# Nanobody design against an AraC-like DNA-binding protein

The target is an AraC-like DNA-binding protein from Advenella incenata, possibly a single domain of it.

Target sequence: MFRSGSEADADSTGFTNGVNPSDHCLAGRVPNKQRQARHKLYTDITLWLYLNFGEASLTGTKVAQQFHISVRTLHKLFHEFNDSATFASFLNDIRMRNARNMLRDSLLGHLSVGDIGWLCGFSDSAHFGKVFKKYHSITPGQMRNRAHGDDEPEASC

Starting nanobody, numbered sequentially along the chain: QVQLQESGGGLVQAGGSLRLSCAASGIFYGVNQMAWYRQTPGKQRERIAIIYIRGLAYYVDSVKGRFTISRDDAKNTMYLQMNSLIPEDTAVYYCNLISFVPAYDNEFWGRGTQVTVSS

Predicted starting complex, target first:
Amino acid sequence: MFRSGSEADADSTGFTNGVNPSDHCLAGRVPNKQRQARHKLYTDITLWLYLNFGEASLTGTKVAQQFHISVRTLHKLFHEFNDSATFASFLNDIRMRNARNMLRDSLLGHLSVGDIGWLCGFSDSAHFGKVFKKYHSITPGQMRNRAHGDDEPEASC
Amino acid sequence: QVQLQESGGGLVQAGGSLRLSCAASGIFYGVNQMAWYRQTPGKQRERIAIIYIRGLAYYVDSVKGRFTISRDDAKNTMYLQMNSLIPEDTAVYYCNLISFVPAYDNEFWGRGTQVTVSS
């Protein structure tokens, strides 16, 4: 049985721009047009990252330049809309999840571990291996070997 | 909520062509992998083509050179161009996508579209 999906989380709602300046205790609770614009910008940035995570040297500076904002603004957007992740950890999460799926894919068995690291934005295969193991608790080679063993996953490097 | 809808299936003569489309509706993050599967009655669903980031595409040997997967990210739509069709290609074709978001992965499936290749 396949998992058919889950609900997408949409955080934006239609609110009027009518926040009273004297309502300090309510200022952070009611979305306004400025917050809606920041949320759209955050969403556009994350969608762009999902499409472009494979570029090497994808830094906060490069992303900020792409969207014509400062690096400080970029970090503030992540703080406001994703307080469980920084820009750097968000990008790393995308890269590590894609690398895992590619390593587990038997159609990609002809690609080396280093090739998959490169596709996911790593220029140094040793660095890729270290980051991958830190994130997934096993090496890229072990991940591939477990996925390609149909009946009984076995540890191998 | 993301929903997938396949279209373009139908009856075609051997040697003919069809183009399948998979339109994704709804707002979602991290559509990093999209794939086509097919299934004949009594057999396991088989992935036949996959497209990754940078347009990287791979195919099983039985369709390589005849089928082309592509995607239009602006429209959230994936395509499968099927050329030189043979009766063995008769199956229900499903689109699949994986959306990566922080904390969890989500996998989505279409309802499928029938392709029938007559000899």

All structures and binding effects here are computed predictions, not experimental findings.

## The three CDR loops

Round 1 puts leucine in place of the binder's Tyr29 (CDR1) and isoleucine in place of Leu56 (CDR2). With these swaps, the modelled complex seems more loosely bound than the parent, meaning the best design so far, here the starting nanobody. Neither design can be placed reliably on the target, so contacts offer no explanation.

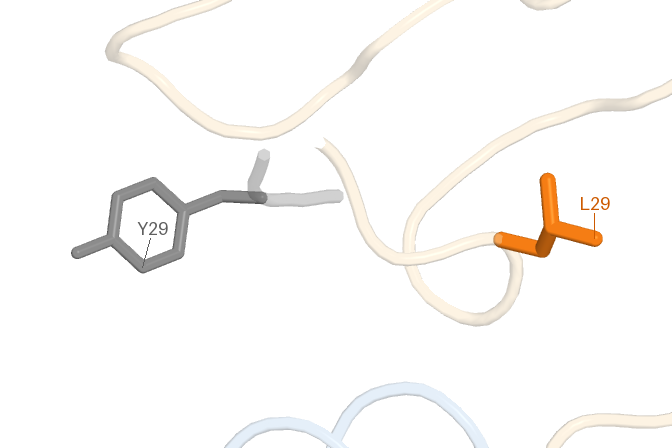
Leucine in place of Tyr29, with the old binder laid onto the new pose; close-ups show old side chains in gray, new ones in orange and target residues in blue, though none is near enough here. Only one of the repeated predictions is pictured each time, with dashes for its possible hydrogen bonds; the text follows the consensus of the predictions, so the two can differ.

Round 2 tries serine in place of Ala103, in CDR3, and predicted binding stays put. The added hydroxyl leaves the pose uncertain.

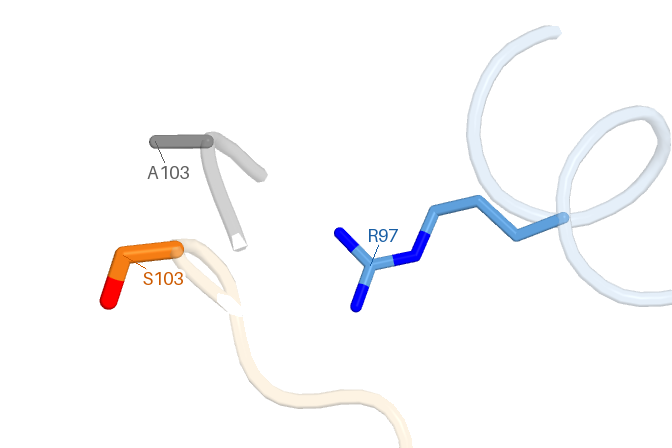
Serine in place of Ala103, with target Arg97.

Round 3 combines glutamate in place of Arg54 (CDR2) with threonine in place of Tyr104 (CDR3). The bottom line is poorer predicted binding. One swap reverses a charge and the other removes a ring, but their effects cannot be separated.

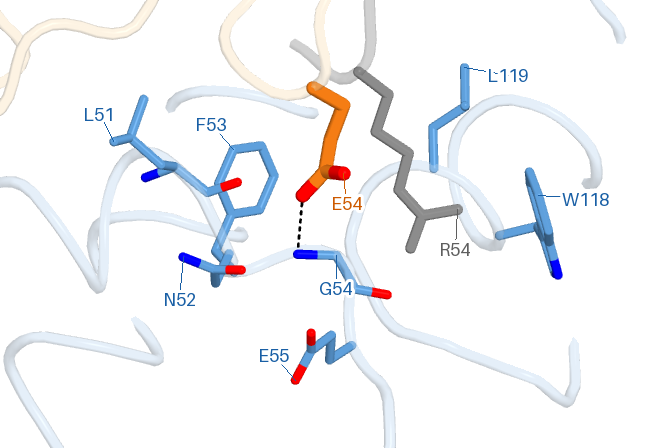
Glutamate in place of Arg54, with target residues including Gly54, Glu55 and Trp118.

Round 4 brings tryptophan in place of Gly30 (CDR1) and tyrosine in place of Phe100 (CDR3). This mutant is predicted to bind much as the parent does. Extra aromatic bulk produces no dependable pose.

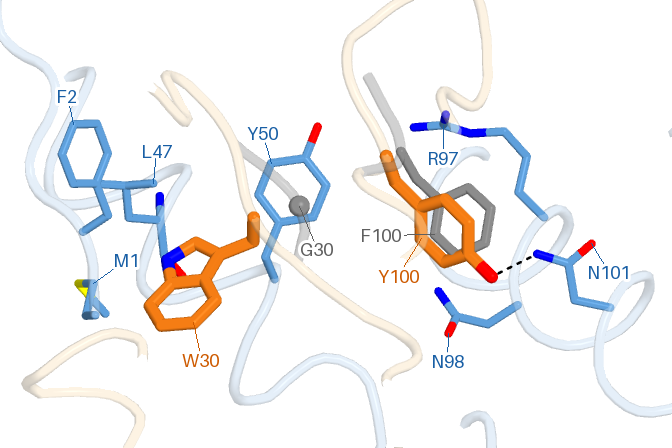
Tryptophan in place of Gly30 and tyrosine in place of Phe100, with target residues including Leu47, Tyr50 and Arg97.

In round 5, leucine in place of Ala103 is expected to leave binding as is. The placement stays uncertain, and a larger hydrophobic group does no more here than serine.

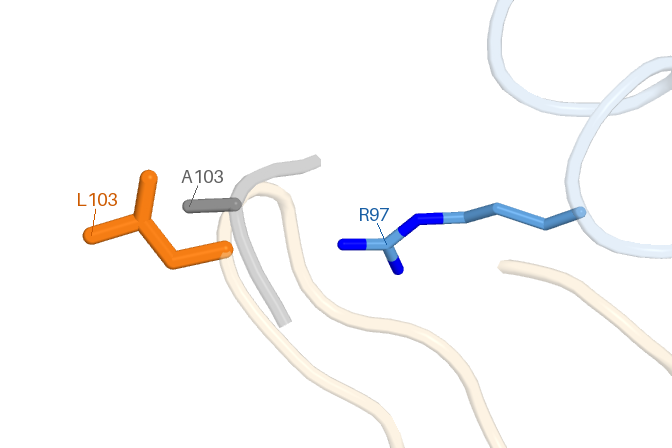
Leucine in place of Ala103, with target Arg97.

With valine in place of Leu56 in round 6, the modelled complex seems about as tightly bound. Shortening this side chain does not settle the pose.

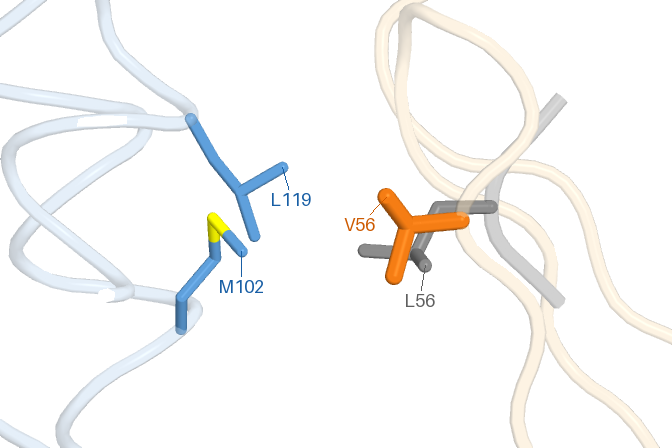
Valine in place of Leu56, with target Met102 and Leu119.

Round 7 tests glycine in place of Arg54, and predicted binding goes down. Both designs lacking this arginine fare worse, suggesting that its reach or charge is useful, although there are no reliable contacts to confirm it.

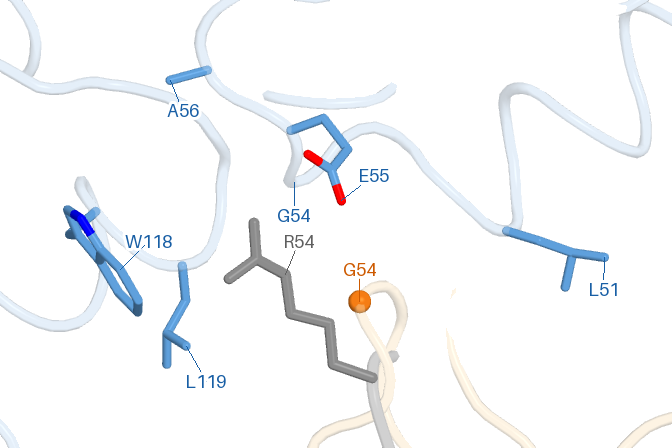
Glycine in place of Arg54, with target residues including Gly54, Glu55 and Trp118.

For round 8, isoleucine in place of Tyr29, the bottom line is poorer predicted binding. Together with round 1, this suggests that aliphatic side chains are poor substitutes for this tyrosine, though the pose remains unresolved. The starting nanobody is still the parent.

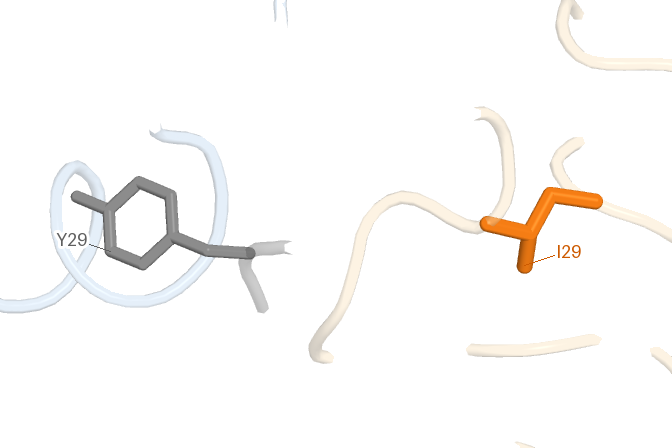
Isoleucine in place of Tyr29, with the old binder laid onto the new pose and no target residue near enough to draw.

## CDR2 and the target loop around Leu107

Round 9 puts alanine in place of Tyr58, in CDR2. This mutant is predicted to bind far more avidly than the parent. A credible pose now emerges, with Ala58 resting against the target's Leu107. The tyrosine ring may have obstructed this hydrophobic loop, whereas a methyl group lets it come close. This design becomes the parent.

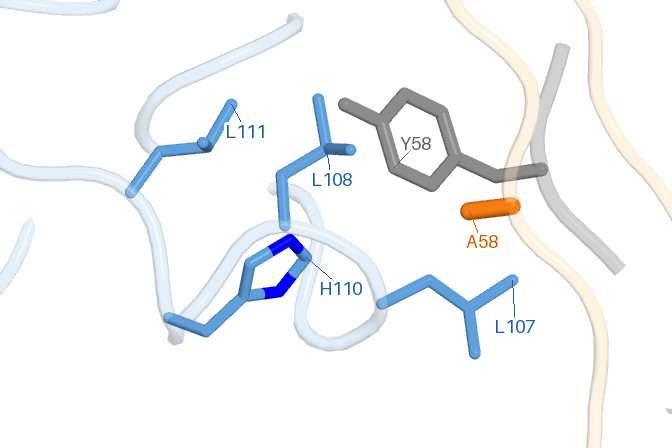
Alanine in place of Tyr58, with target Leu107, Leu108, His110 and Leu111.

In round 10, leucine in place of the neighbouring Tyr59 is expected to weaken binding. Either side chain only grazes the target's Leu107, so local contacts explain little. The pose moves, however: the binder's Tyr29 leaves target Thr43, and its Leu56 meets target Leu119. Tyr59 may help position the loop.

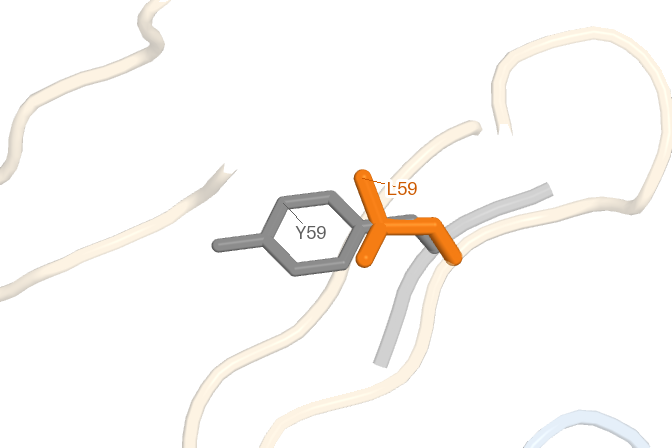
Leucine in place of Tyr59, with no target residue near enough to draw.

With glutamine in place of CDR2's Tyr52 in round 11, the modelled complex seems more loosely bound. The tyrosine lies against the target's Met102 and Leu108 and hydrogen-bonds to its Asp105, while glutamine keeps only Met102. The binder shifts, its Leu56 also losing target Leu108. New contacts from its Arg47 and Ile50 to the leucine loop apparently do not compensate.

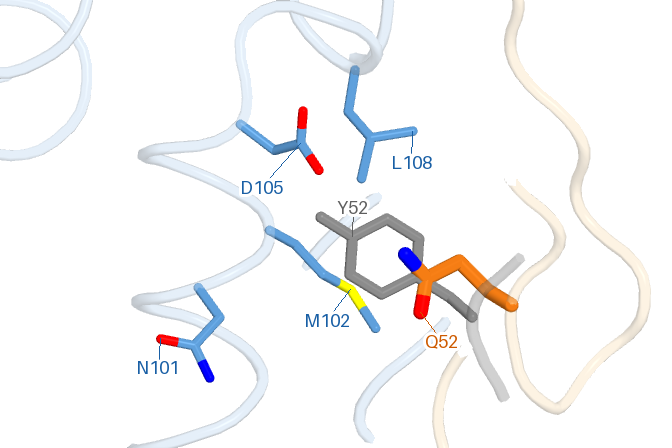
Glutamine in place of Tyr52, with target Asn101, Met102, Asp105 and Leu108.

Round 12 tries histidine in place of Tyr52, and predicted binding goes down sharply. Again the pose shifts and only target Met102 is retained, although the binder's Arg54 gains a hydrogen bond to the backbone of target Trp118. The site seems to need tyrosine's combination of a broad ring and a far-reaching hydroxyl. The contacts do not explain why histidine costs more than glutamine.

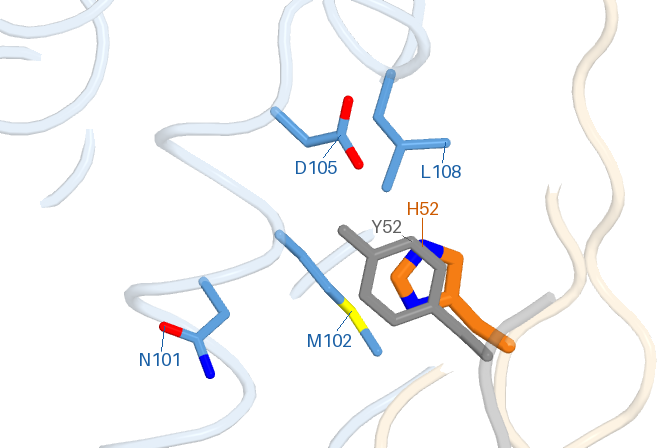
Histidine in place of Tyr52, with target Asn101, Met102, Asp105 and Leu108.

## CDR3 and the target helix bearing Arg97

Round 13 pairs asparagine in place of Phe100 with glutamine in place of the binder's Asp105, both in CDR3. The bottom line is poorer predicted binding. Phe100 covers the target's Arg97, Asn98 and Asn101, whereas asparagine, in a shifted pose, meets only Tyr50. Neutral glutamine gives up the aspartate's salt bridge to target Arg97 and finds no stable partner. Either loss could be responsible.

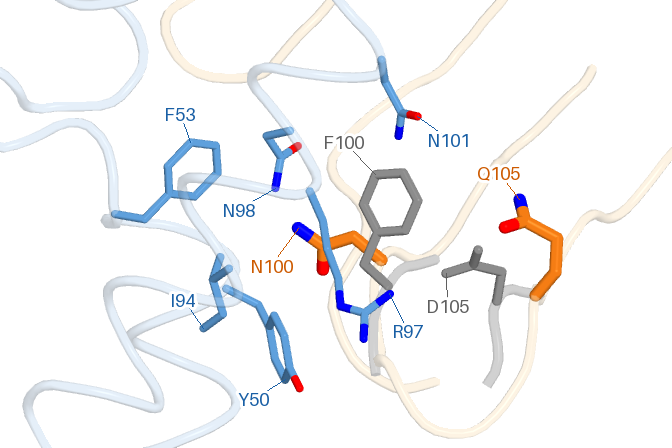
Asparagine in place of Phe100 and glutamine in place of binder Asp105, with target residues including Tyr50, Arg97, Asn98 and Asn101.

Round 14 puts serine in place of Val101. This mutant is predicted to bind far more avidly than the parent. Valine merely brushes the target's Tyr50, while Ser101 makes a backbone hydrogen bond to target Arg97.

The binder also resettles. Its Tyr104 forms another backbone hydrogen bond to Arg97, its Asp105 adds a salt bridge to target Arg100, and its Phe100 trades target Asn101 for Tyr50. Because the new bond at position 101 uses the backbone, the benefit probably comes from a small, unbranched residue letting CDR3 reshape. Tyr29 loses target Thr43 here too, so that contact appears dispensable. Ser101 joins Ala58 in the parent.

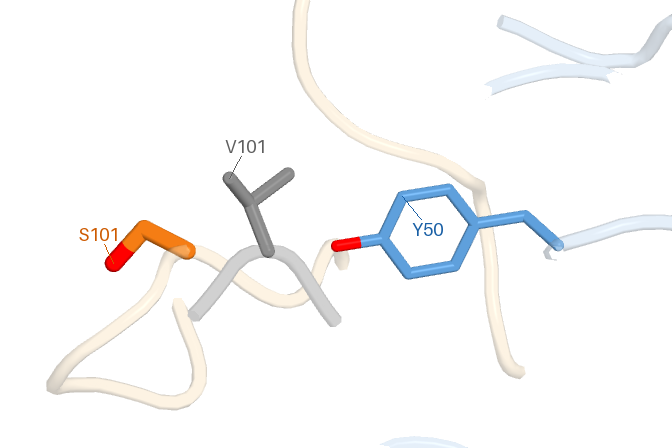
Serine in place of Val101, with target Tyr50.

## CDR1 and its neighbouring loops

In round 15, tyrosine in place of Phe28 (CDR1) together with leucine in place of Ile50 (CDR2) is expected to weaken binding greatly. Little changes locally: either ring skims the target's Leu47, and position 50 stays faintly in touch with target Leu107 while losing a slight contact with target Asp105. But the pose shifts, breaking the hydrogen bond from binder Gln33 to target Asn101 and both CDR3 backbone bonds to Arg97. Those losses probably explain the drop, though neither swap can be singled out.

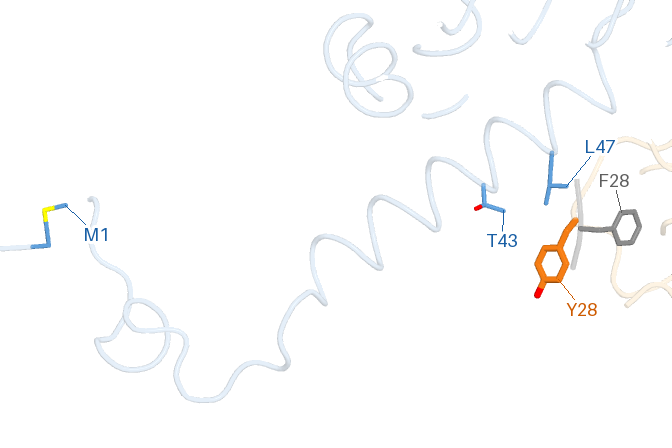
Tyrosine in place of Phe28, with target Met1, Thr43 and Leu47.

Round 16 introduces methionine in place of Asn32 (CDR1) and arginine in place of Tyr104 (CDR3). With both, the modelled complex seems more tightly bound. Asn32 touches and hydrogen-bonds to the target's Asn98. Methionine gives up that bond but lies across Arg97, Asn98 and Asn101, as a long, flexible side chain can along a helix. Arg104 keeps the backbone bond to Arg97.

As the pose adjusts, binder Phe100 exchanges target Asn98 for Ile94, and binder Asp105 gains a hydrogen bond to target Asn101. Broader coverage of the helix may underlie the gain, but the credit belongs to the pair. Both swaps enter the parent.

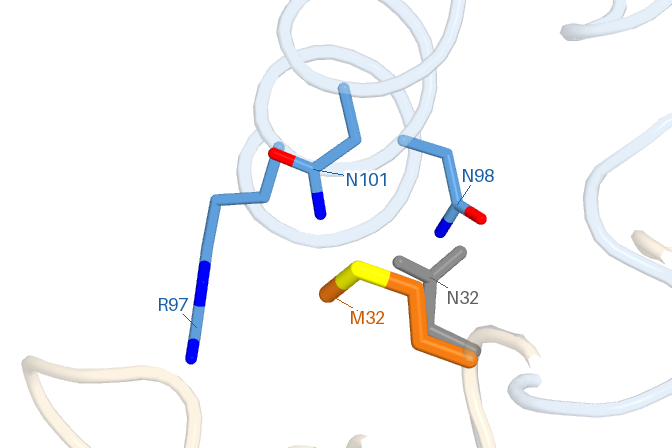
Methionine in place of Asn32, with target Arg97, Asn98 and Asn101.

## The tip of CDR2

Round 17 tests threonine in place of Ile53, and predicted binding stays put. Both side chains lean on the target's Phe53, perhaps because threonine retains isoleucine's branched shape. The binder's Arg54 loses its hydrogen bond to the backbone of target Trp118 without evident cost. The parent keeps isoleucine.

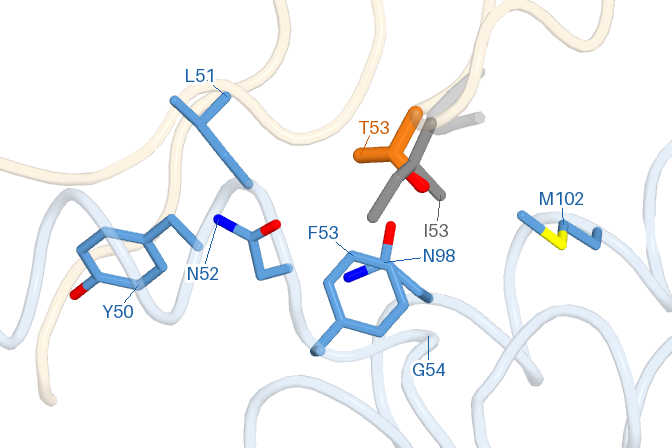
Threonine in place of Ile53, with target residues including Tyr50, Phe53 and Met102.

For round 18, isoleucine in place of Leu56, the bottom line is that predicted binding is essentially unaffected. Leucine touches the target's Leu108 and Leu111, whereas isoleucine touches Leu119, and binder Arg54 stops resting against target Gly54. One hydrophobic contact seems able to stand in for another. The parent keeps leucine.

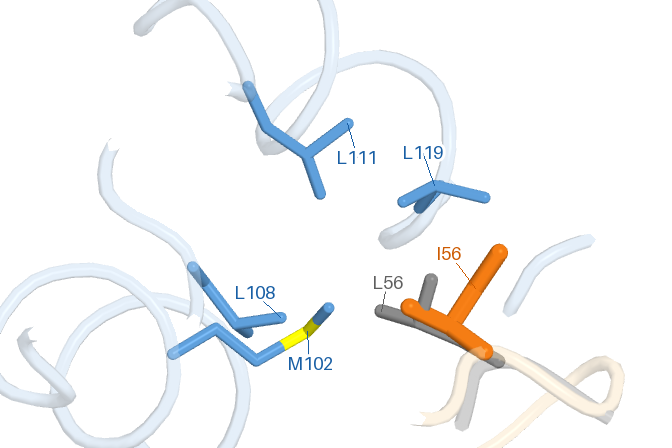
Isoleucine in place of Leu56, with target Met102, Leu108, Leu111 and Leu119.

## The interface as a whole

The best design comes from round 16 and carries Met32, Ala58, Ser101 and Arg104. It is predicted to bind far better than the starting nanobody, with a confidently modelled interface.

Its sequence: QVQLQESGGGLVQAGGSLRLSCAASGIFYGVMQMAWYRQTPGKQRERIAIIYIRGLAAYVDSVKGRFTISRDDAKNTMYLQMNSLIPEDTAVYYCNLISFSPARDNEFWGRGTQVTVSS

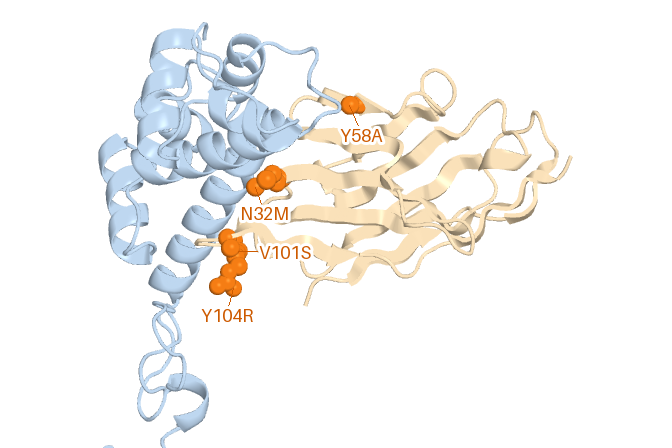
The whole final complex, with the target pale blue, the binder pale orange and side chains that differ from the start as orange spheres.

The predictions favor a binder that engages two main surfaces. At the target's leucine-rich loop, they favor a small residue at binder position 58 against Leu107, an aliphatic side chain at 56, and tyrosine at 52 to cover Met102 and Leu108 while hydrogen-bonding to target Asp105. The binder's framework Arg47 also forms a salt bridge with that aspartate.

Along the helix bearing Arg97, they favor serine at binder position 101, with backbone hydrogen bonds to Arg97 from positions 101 and 104. The best design also uses its Asp105 to pair with target Arg97 and Arg100, its Gln33 to hydrogen-bond to target Asn101, and its Phe100 to cover target Tyr50 and Ile94. Met32 and Arg104 are supported only as a pair.

The predictions argue against a bulky tyrosine at binder position 58, shorter polar residues at 52, aliphatic replacements for Tyr29 or Tyr59, and removing Arg54. They also disfavor losing Phe100 and Asp105 together, or combining Tyr28 with Leu50. Conservative swaps at 53 and 56 appear tolerated but bring no predicted gain.